Side-chain swaps in an antibody Fv against a Brachybacterium protein

The target is a predicted transcriptional regulator from Brachybacterium: MSPAHPTHVRAADDDPDDDQLVAELTGLLAEVDGFAELAERMALLSDERRLRILFCLHAHPGVRSSDVARVIDAHESTTSHALALLRDAGWVRARRVGREVRYELADAFVHDLLHDLGSDHLPGVHHSHDRP

The starting Fv, with VH and VL each numbered sequentially, is: VH: DVQLQESGPSLVKPSQTLSLTCSVTGDSLTDKFWSWIRKFPGNRLEYMGYVWDDILIAYNPSLKSRISITRDTSKNQYYLDLNSVTTEDTATYYCANDNDGYWGQGTLVTVSA VL: DIVLTQSPATLSVTPGNSVSLSCRASQSVENYLHWYQQKSHESPRLLIKAATTRASGIPSRFSGSGSGTDFTLSINSVETEDFGMYFCQQPPNDNDTFGGGTKLEIK

The two are predicted to dock like this:
Amino acid sequence: MSPAHPTHVRAADDDPDDDQLVAELTGLLAEVDGFAELAERMALLSDERRLRILFCLHAHPGVRSSDVARVIDAHESTTSHALALLRDAGWVRARRVGREVRYELADAFVHDLLHDLGSDHLPGVHHSHDRP
Amino acid sequence: DVQLQESGPSLVKPSQTLSLTCSVTGDSLTDKFWSWIRKFPGNRLEYMGYVWDDILIAYNPSLKSRISITRDTSKNQYYLDLNSVTTEDTATYYCANDNDGYWGQGTLVTVSA
Amino acid sequence: DIVLTQSPATLSVTPGNSVSLSCRASQSVENYLHWYQQKSHESPRLLIKAATTRASGIPSRFSGSGSGTDFTLSINSVETEDFGMYFCQQPPNDNDTFGGGTKLEIK
């Protein structure tokens, strides 16, 4: 007795919706500006010393360069150089307090990113969670 | 022994730029606040602004559109440029170190046609 | 903006007597207040920094007190070389100001 002819068991084949999905995603990404700038910002984050400085300033605004160096256990000259890089990028600013210079975060994106990184990946960083 | 000395013209015409130099001896410009202050006829003092480095600079809001303060650490000098002067800018101009309270001797600048 | 109001505008005193000069801020400046002396034909000289600390070389007859909004410069036993102008200053954080000055003159 010959076996029944199965109706077409549809193999996975080319789905024309995949071409439309590619076109839709291509159009979506073409409308997004700033990938190169975002990559540059991420490259600036990818340094352990700069990350330690940023989290120090995220935890407390208004820290002297010498105190930052002590907190991160680095030489003052190395700390000053790293702070200068972050200042040139607009991530950190220097502010006058009486006769001293103090440093603080200066970029809302960086502040929010460090908040998210601290809450997800560096448990115990709580000081900046009190932002309104 | 820290000394500050102002130099520049004593007479400037209205609408011109007043440019002054402060020469500092006995100290480095780094890590201190270097300022310009002026004294009007009638003994009123006005703080004009300061420079700390090429980024941390601040100006009196009343002057913000007309003033520039810059420095040259290789010459150990810092500078005042005040644009578009009028007779109301006639004053004795002082350079000063805010940290230690040292002032130059002052230079009288008269703005007159 | 912070306004510094000095009083009196002129203070006449006989040498040997003591005087007090007032500086009032329109809002708190904590202890960030300096006092300067300017004698005729001289540059201002820092007397007191941070409300209470005498600058190097300033005689002990000068003392500063106060915090917040009300500040006093005291001169115990005024000497003839003390006559001149006295200014208070709030050093800049973003705004800086001088008081209008007090003239200390011989009675």

All structures and outcomes here are computed predictions, and none has been confirmed by experiment.

The first design makes the swap VH W52Y and ranks about level with the start. Either aromatic ring rests against target V101, so the smaller one appears sufficient. The starting Fv remains the working design, on which the next swap is made.

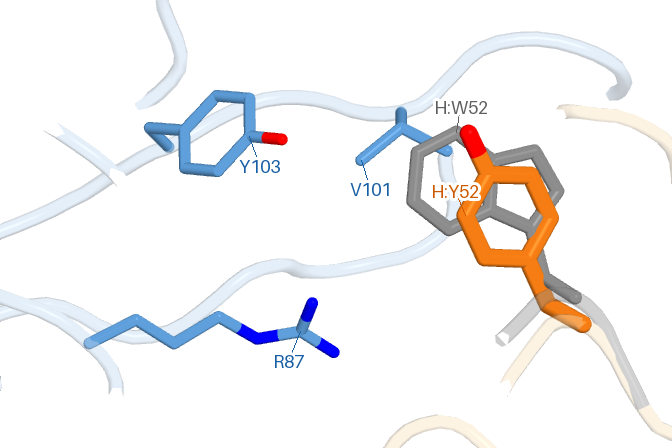
VH W52Y beside target R87, V101 and Y103, with the old side chain gray, the new one orange and target residues blue. Here and below, any dashes link polar atoms that lie close in one sampled model; the text follows the consensus of the predictions, so the two can differ.

VL P91F, in CDR-L3, is predicted to strengthen binding greatly. Proline has no steady target contact, whereas phenylalanine lies against target G98 and R99. Its neighbors engage too: VL P92 forms a backbone hydrogen bond with target G98, while target R96 gains a hydrogen bond from the VL N93 backbone and a salt bridge from VL D94. The ring probably fills a gap and helps seat the loop, outweighing the lost contacts of VL H34 with target R99 and the lost bridge from VH D98 to target R96. This becomes the working design.

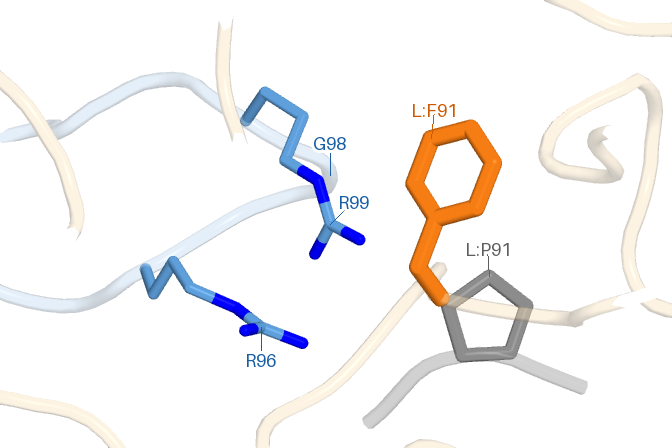
VL P91F with target R96, G98 and R99.

Pairing VH W52Y with VL N95H leaves the ranking essentially unchanged. Tyrosine preserves the contact with target V101, and neither residue at VL 95 steadily reaches the target. Neither swap is kept.

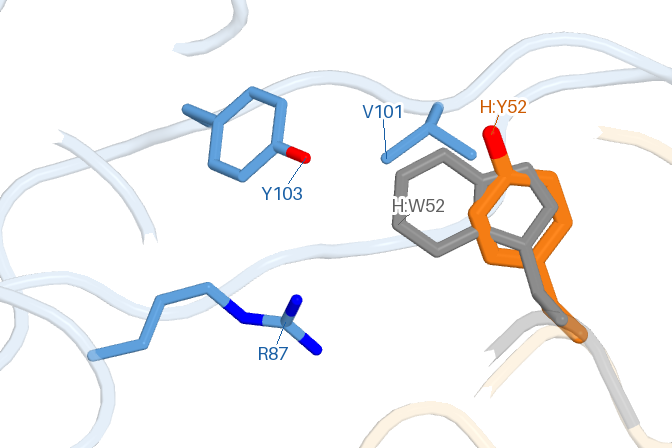
VH W52Y near target R87, V101 and Y103.

VH F33H with VL F91Y is predicted to destabilize the complex severely. VH F33 spans target R96, R99, E100 and V101, but histidine retains only R96. Tyrosine keeps the contacts of VL F91 and adds a backbone hydrogen bond to target R96. The smaller, more polar histidine is therefore the likelier cause, though the pair cannot be separated.

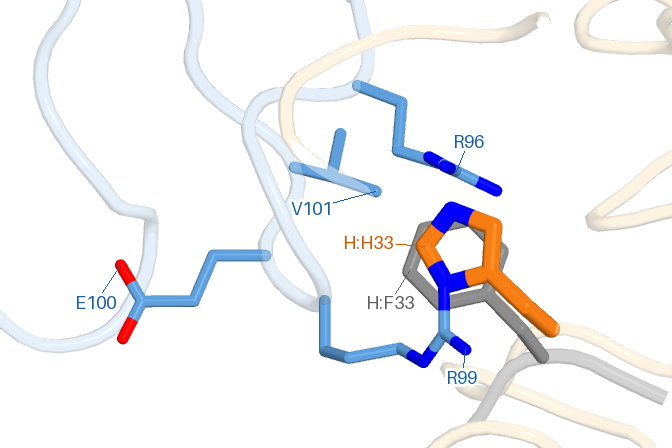
VH F33H with target R96, R99, E100 and V101.

VH W52Y alone, now alongside VL F91, makes no appreciable difference to the ranking. Both rings again meet target V101, and the working design stands.

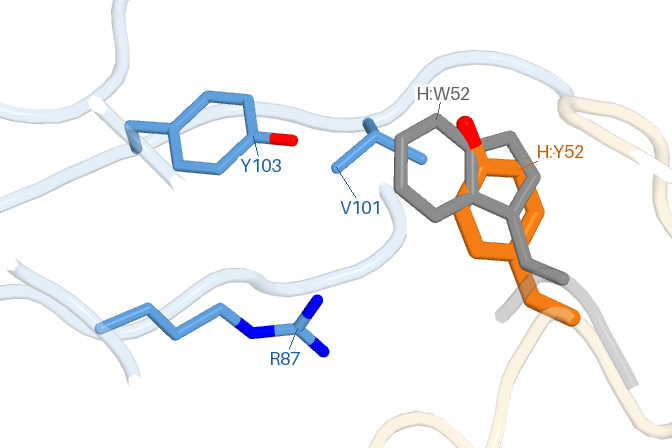
VH W52Y and target residues R87, V101 and Y103.

The CDR-H2 swap VH I55V ranks about the same. Isoleucine leans on target R87 while the shorter valine only grazes it, so loosening this contact seems tolerable. Isoleucine stays.

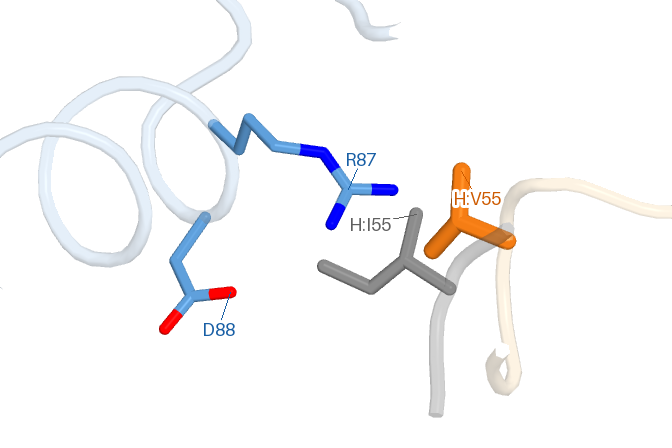
VH I55V beside target R87 and D88.

Together, VL F91S and VL D94L are predicted to weaken binding. Serine scarcely reaches target G98 and R99, and leucine cannot replace the aspartate's salt bridge to target R96. The bridge from VL D96 to target R99 also goes. VH Y47 and VH D98 pick up target R96, apparently without making up for the looser CDR-L3.

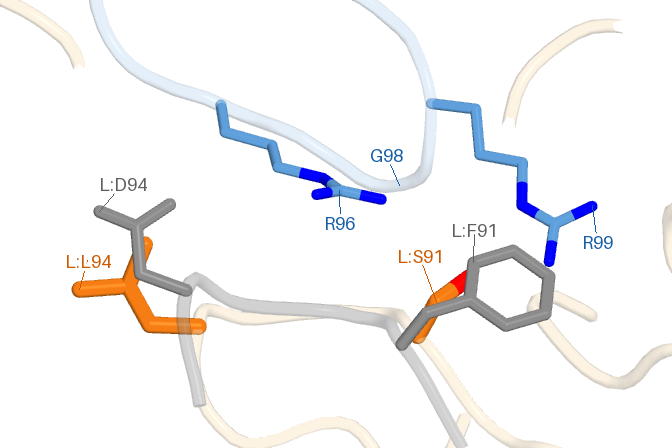
VL F91S and VL D94L with target R96, G98 and R99.

A design combining VH F33I and VH D98F ranks far worse. Isoleucine touches the same target residues as VH F33, and VH F98 keeps the contacts with target R99 while also meeting R96, so the local contacts explain little. Elsewhere, VH D31 gains contacts with target S65 and S66, but VH D53 loses its bridge to target R87, and VL P92 and VL N93 lose their backbone hydrogen bonds. The pair may shift how the Fv sits.

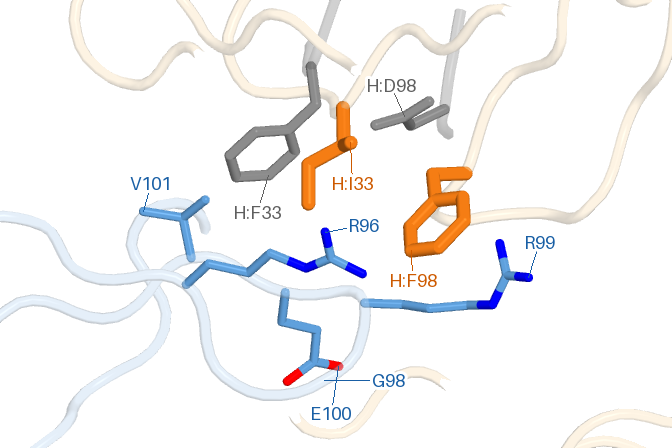
VH F33I and VH D98F among target R96, G98, R99, E100 and V101.

VH I55G is predicted to destabilize the complex. Contact with target R87 fades, VH D53 trades its bridge to that arginine for a hydrogen bond to target S80, and VH D98 loses its backbone hydrogen bond to target R99. Since valine loosens the same contact at no evident cost, glycine's flexibility and the rearrangement around it are the more plausible explanation.

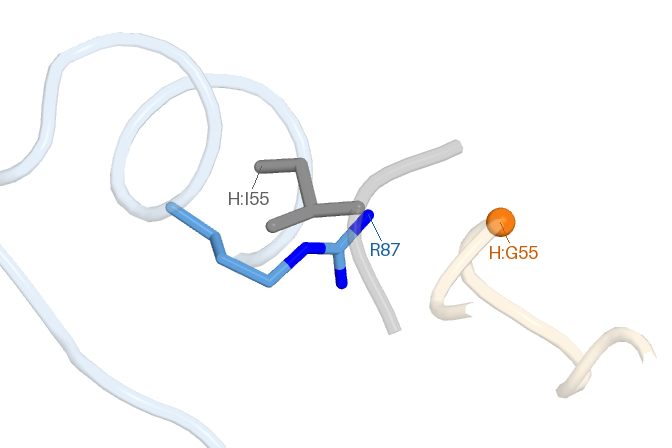
VH I55G near target R87, with the old binder laid onto the new pose.

With VL D96Y, predicted binding weakens sharply. The aspartate forms salt bridges with both target R96 and R99, whereas tyrosine touches and hydrogen-bonds to R96 alone. The backbone hydrogen bonds of VL P92 and VL N93 and the bridge from VL D94 disappear as well. A negative charge here seems to anchor CDR-L3 to the arginines.

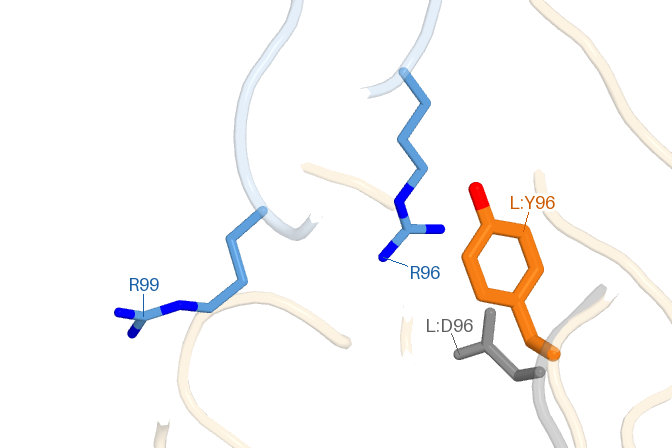
VL D96Y with target R96 and R99.

VH D53E plus VL D94W ranks worse. Glutamate keeps the charge but loses the bridge to target R87, perhaps because its extra length misplaces the carboxylate. Tryptophan only brushes target R96, which loses its links to VL N93, VL D94 and VL D96 while gaining a bridge to VH D98. Either swap could be responsible.

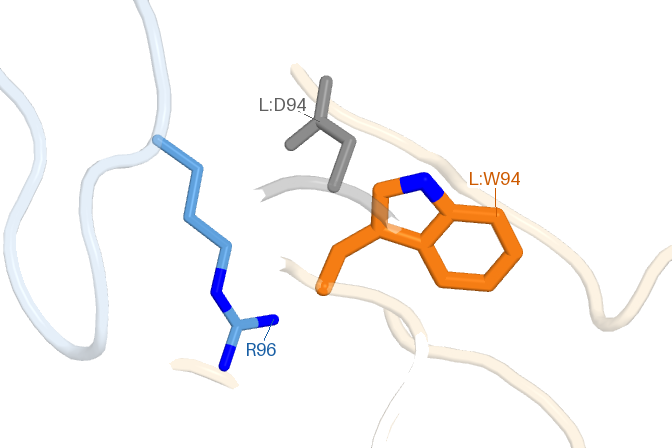
VL D94W beside target R96.

Combining VH I55S with VH D98E is predicted to weaken binding. Glutamate forms a salt bridge with target R99 in place of a backbone hydrogen bond, but serine hardly reaches target R87, and VH L56 comes away from target A94. The lost nonpolar contact may outweigh the new bridge.

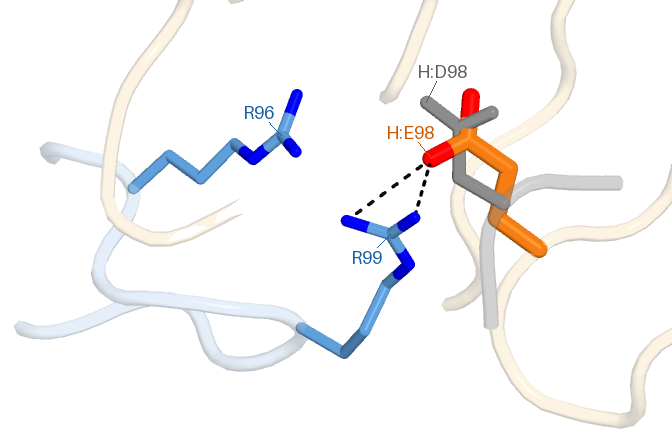
VH D98E with target R96 and R99.

VH D31G with VH W52Y is predicted to stabilize the complex. Neither residue at VH 31 has a steady target contact, and tyrosine meets target V101 just as tryptophan does. The differences lie elsewhere: target R96 gains contact with VH L56 and a hydrogen bond from the VL F91 backbone, while VH D53 gives up its bridge to target R87. Because VH W52Y alone is neutral, the gain probably comes from glycine, by itself or with tyrosine, perhaps by letting CDR-H1 settle differently. Both swaps enter the working design.

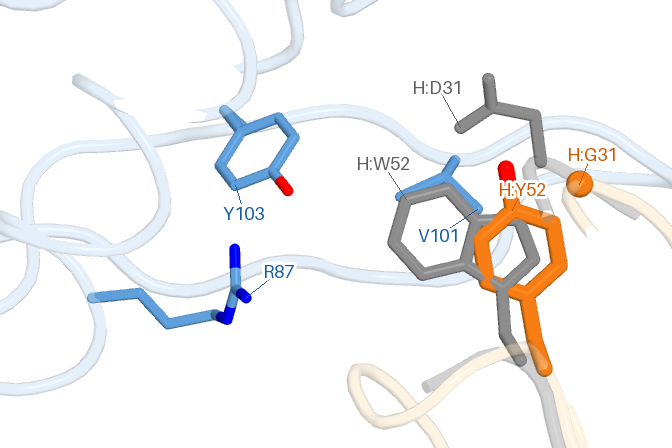
VH W52Y and VH D31G with target R87, V101 and Y103.

VH D98V, in CDR-H3, ranks far worse. In the working design, the aspartate lies against target R99 and forms a salt bridge with it. Valine cannot supply that charge, a plausible cause, but the predicted complex is too uncertain for its contacts to be read.

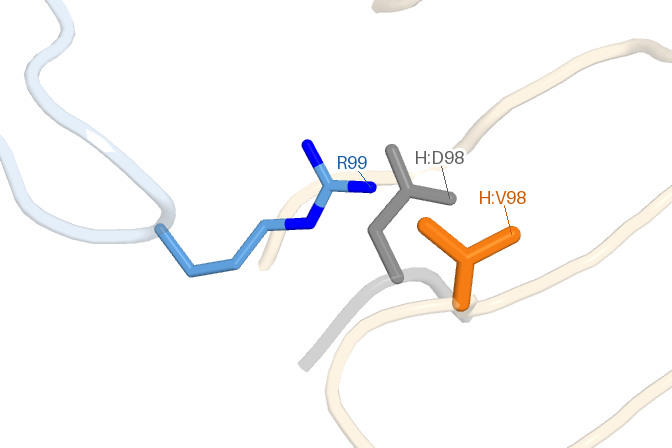
VH D98V near target R99, with the variant laid onto the earlier design's pose.

The pair VH F33W and VH I55M is predicted to destabilize the complex. Methionine maintains contact with target R87, and the VH D53 bridge returns. Tryptophan adds a hydrogen bond to the backbone of target R99 but loses target E100, while target R96 loses its links to VH L56 and the VL F91 backbone. The larger ring may fit less well, though methionine could contribute.

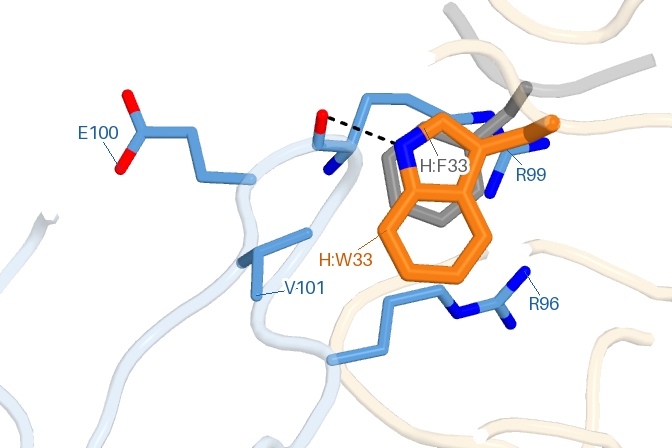
VH F33W with target R96, R99, E100 and V101.

VH F33V with the reversal VH Y52W ranks far worse. The Fv cannot be placed reliably, so its new contacts are unknown. As the two rings at VH 52 are interchangeable in earlier designs, suspicion falls on valine, which is probably too small to span target R96, R99, E100 and V101 as phenylalanine does.

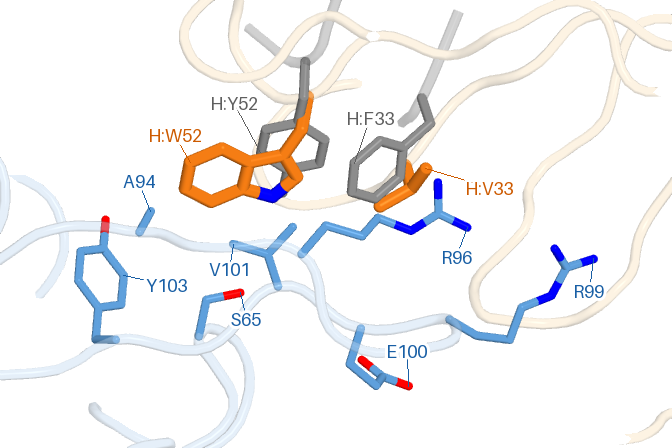
VH F33V and VH Y52W with target S65, A94, R96, R99, E100, V101 and Y103.

VL Y32L with VL F91A is predicted to weaken binding. Leucine keeps the tyrosine's contact with target G98, but alanine only skims target G98 and R99. VH D98 switches its bridge from target R99 to R96, and VL N93 and VL D94 lose their bonds to target R96. New hydrogen bonds from VH Y47 and VL Q89 apparently fail to compensate. The resemblance to the design containing VL F91S points to the missing ring, though neither design isolates it.

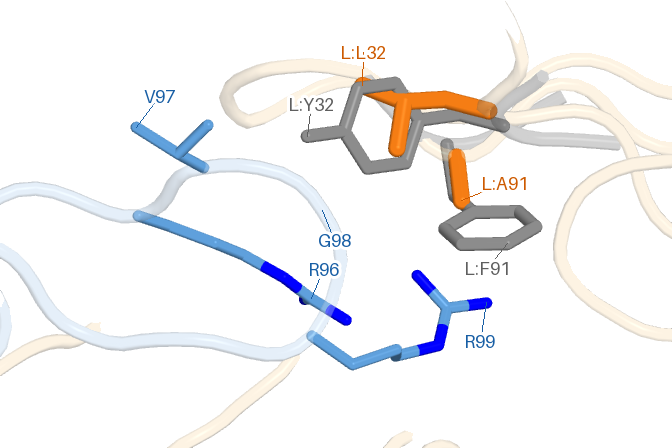
VL F91A and VL Y32L with target R96, V97, G98 and R99.

The best design overall carries VL P91F, VH D31G and VH W52Y. It ranks far better than the start, and its interface is predicted with moderate confidence.

Its sequence is: VH: DVQLQESGPSLVKPSQTLSLTCSVTGDSLTGKFWSWIRKFPGNRLEYMGYVYDDILIAYNPSLKSRISITRDTSKNQYYLDLNSVTTEDTATYYCANDNDGYWGQGTLVTVSA VL: DIVLTQSPATLSVTPGNSVSLSCRASQSVENYLHWYQQKSHESPRLLIKAATTRASGIPSRFSGSGSGTDFTLSINSVETEDFGMYFCQQFPNDNDTFGGGTKLEIK

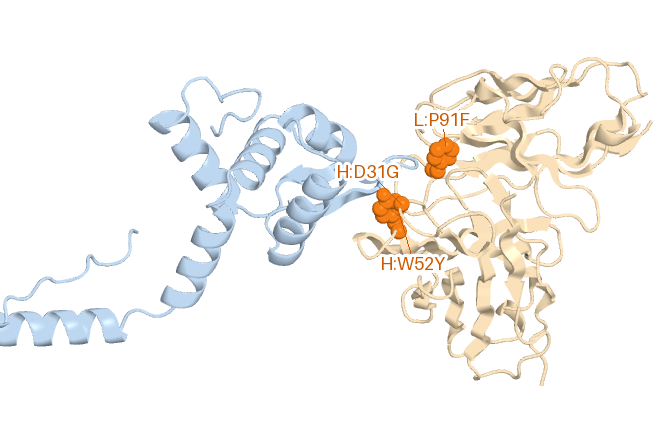
The whole final complex, with the target pale blue, the binder pale orange and side chains that differ from the start as orange spheres.

The predictions favor a binder that surrounds the target's R96 to V101 stretch with aromatic rings and acidic side chains. Phenylalanine is preferred at VL 91, against target G98 and R99, and at VH 33, where every replacement tried ranks lower, though always alongside another swap. Aspartates at VL 96 and VH 98, and probably VL 94, pair with the target's arginines, supported by hydrogen bonds from the CDR-L3 backbone.

Around this core, the predictions accept tryptophan or tyrosine at VH 52 and isoleucine or valine at VH 55, and they favor glycine at VH 31 in the company of VH Y52. They disfavor small residues at VL 91, glycine at VH 55, and trading the arginine-binding aspartates for nonpolar or aromatic side chains.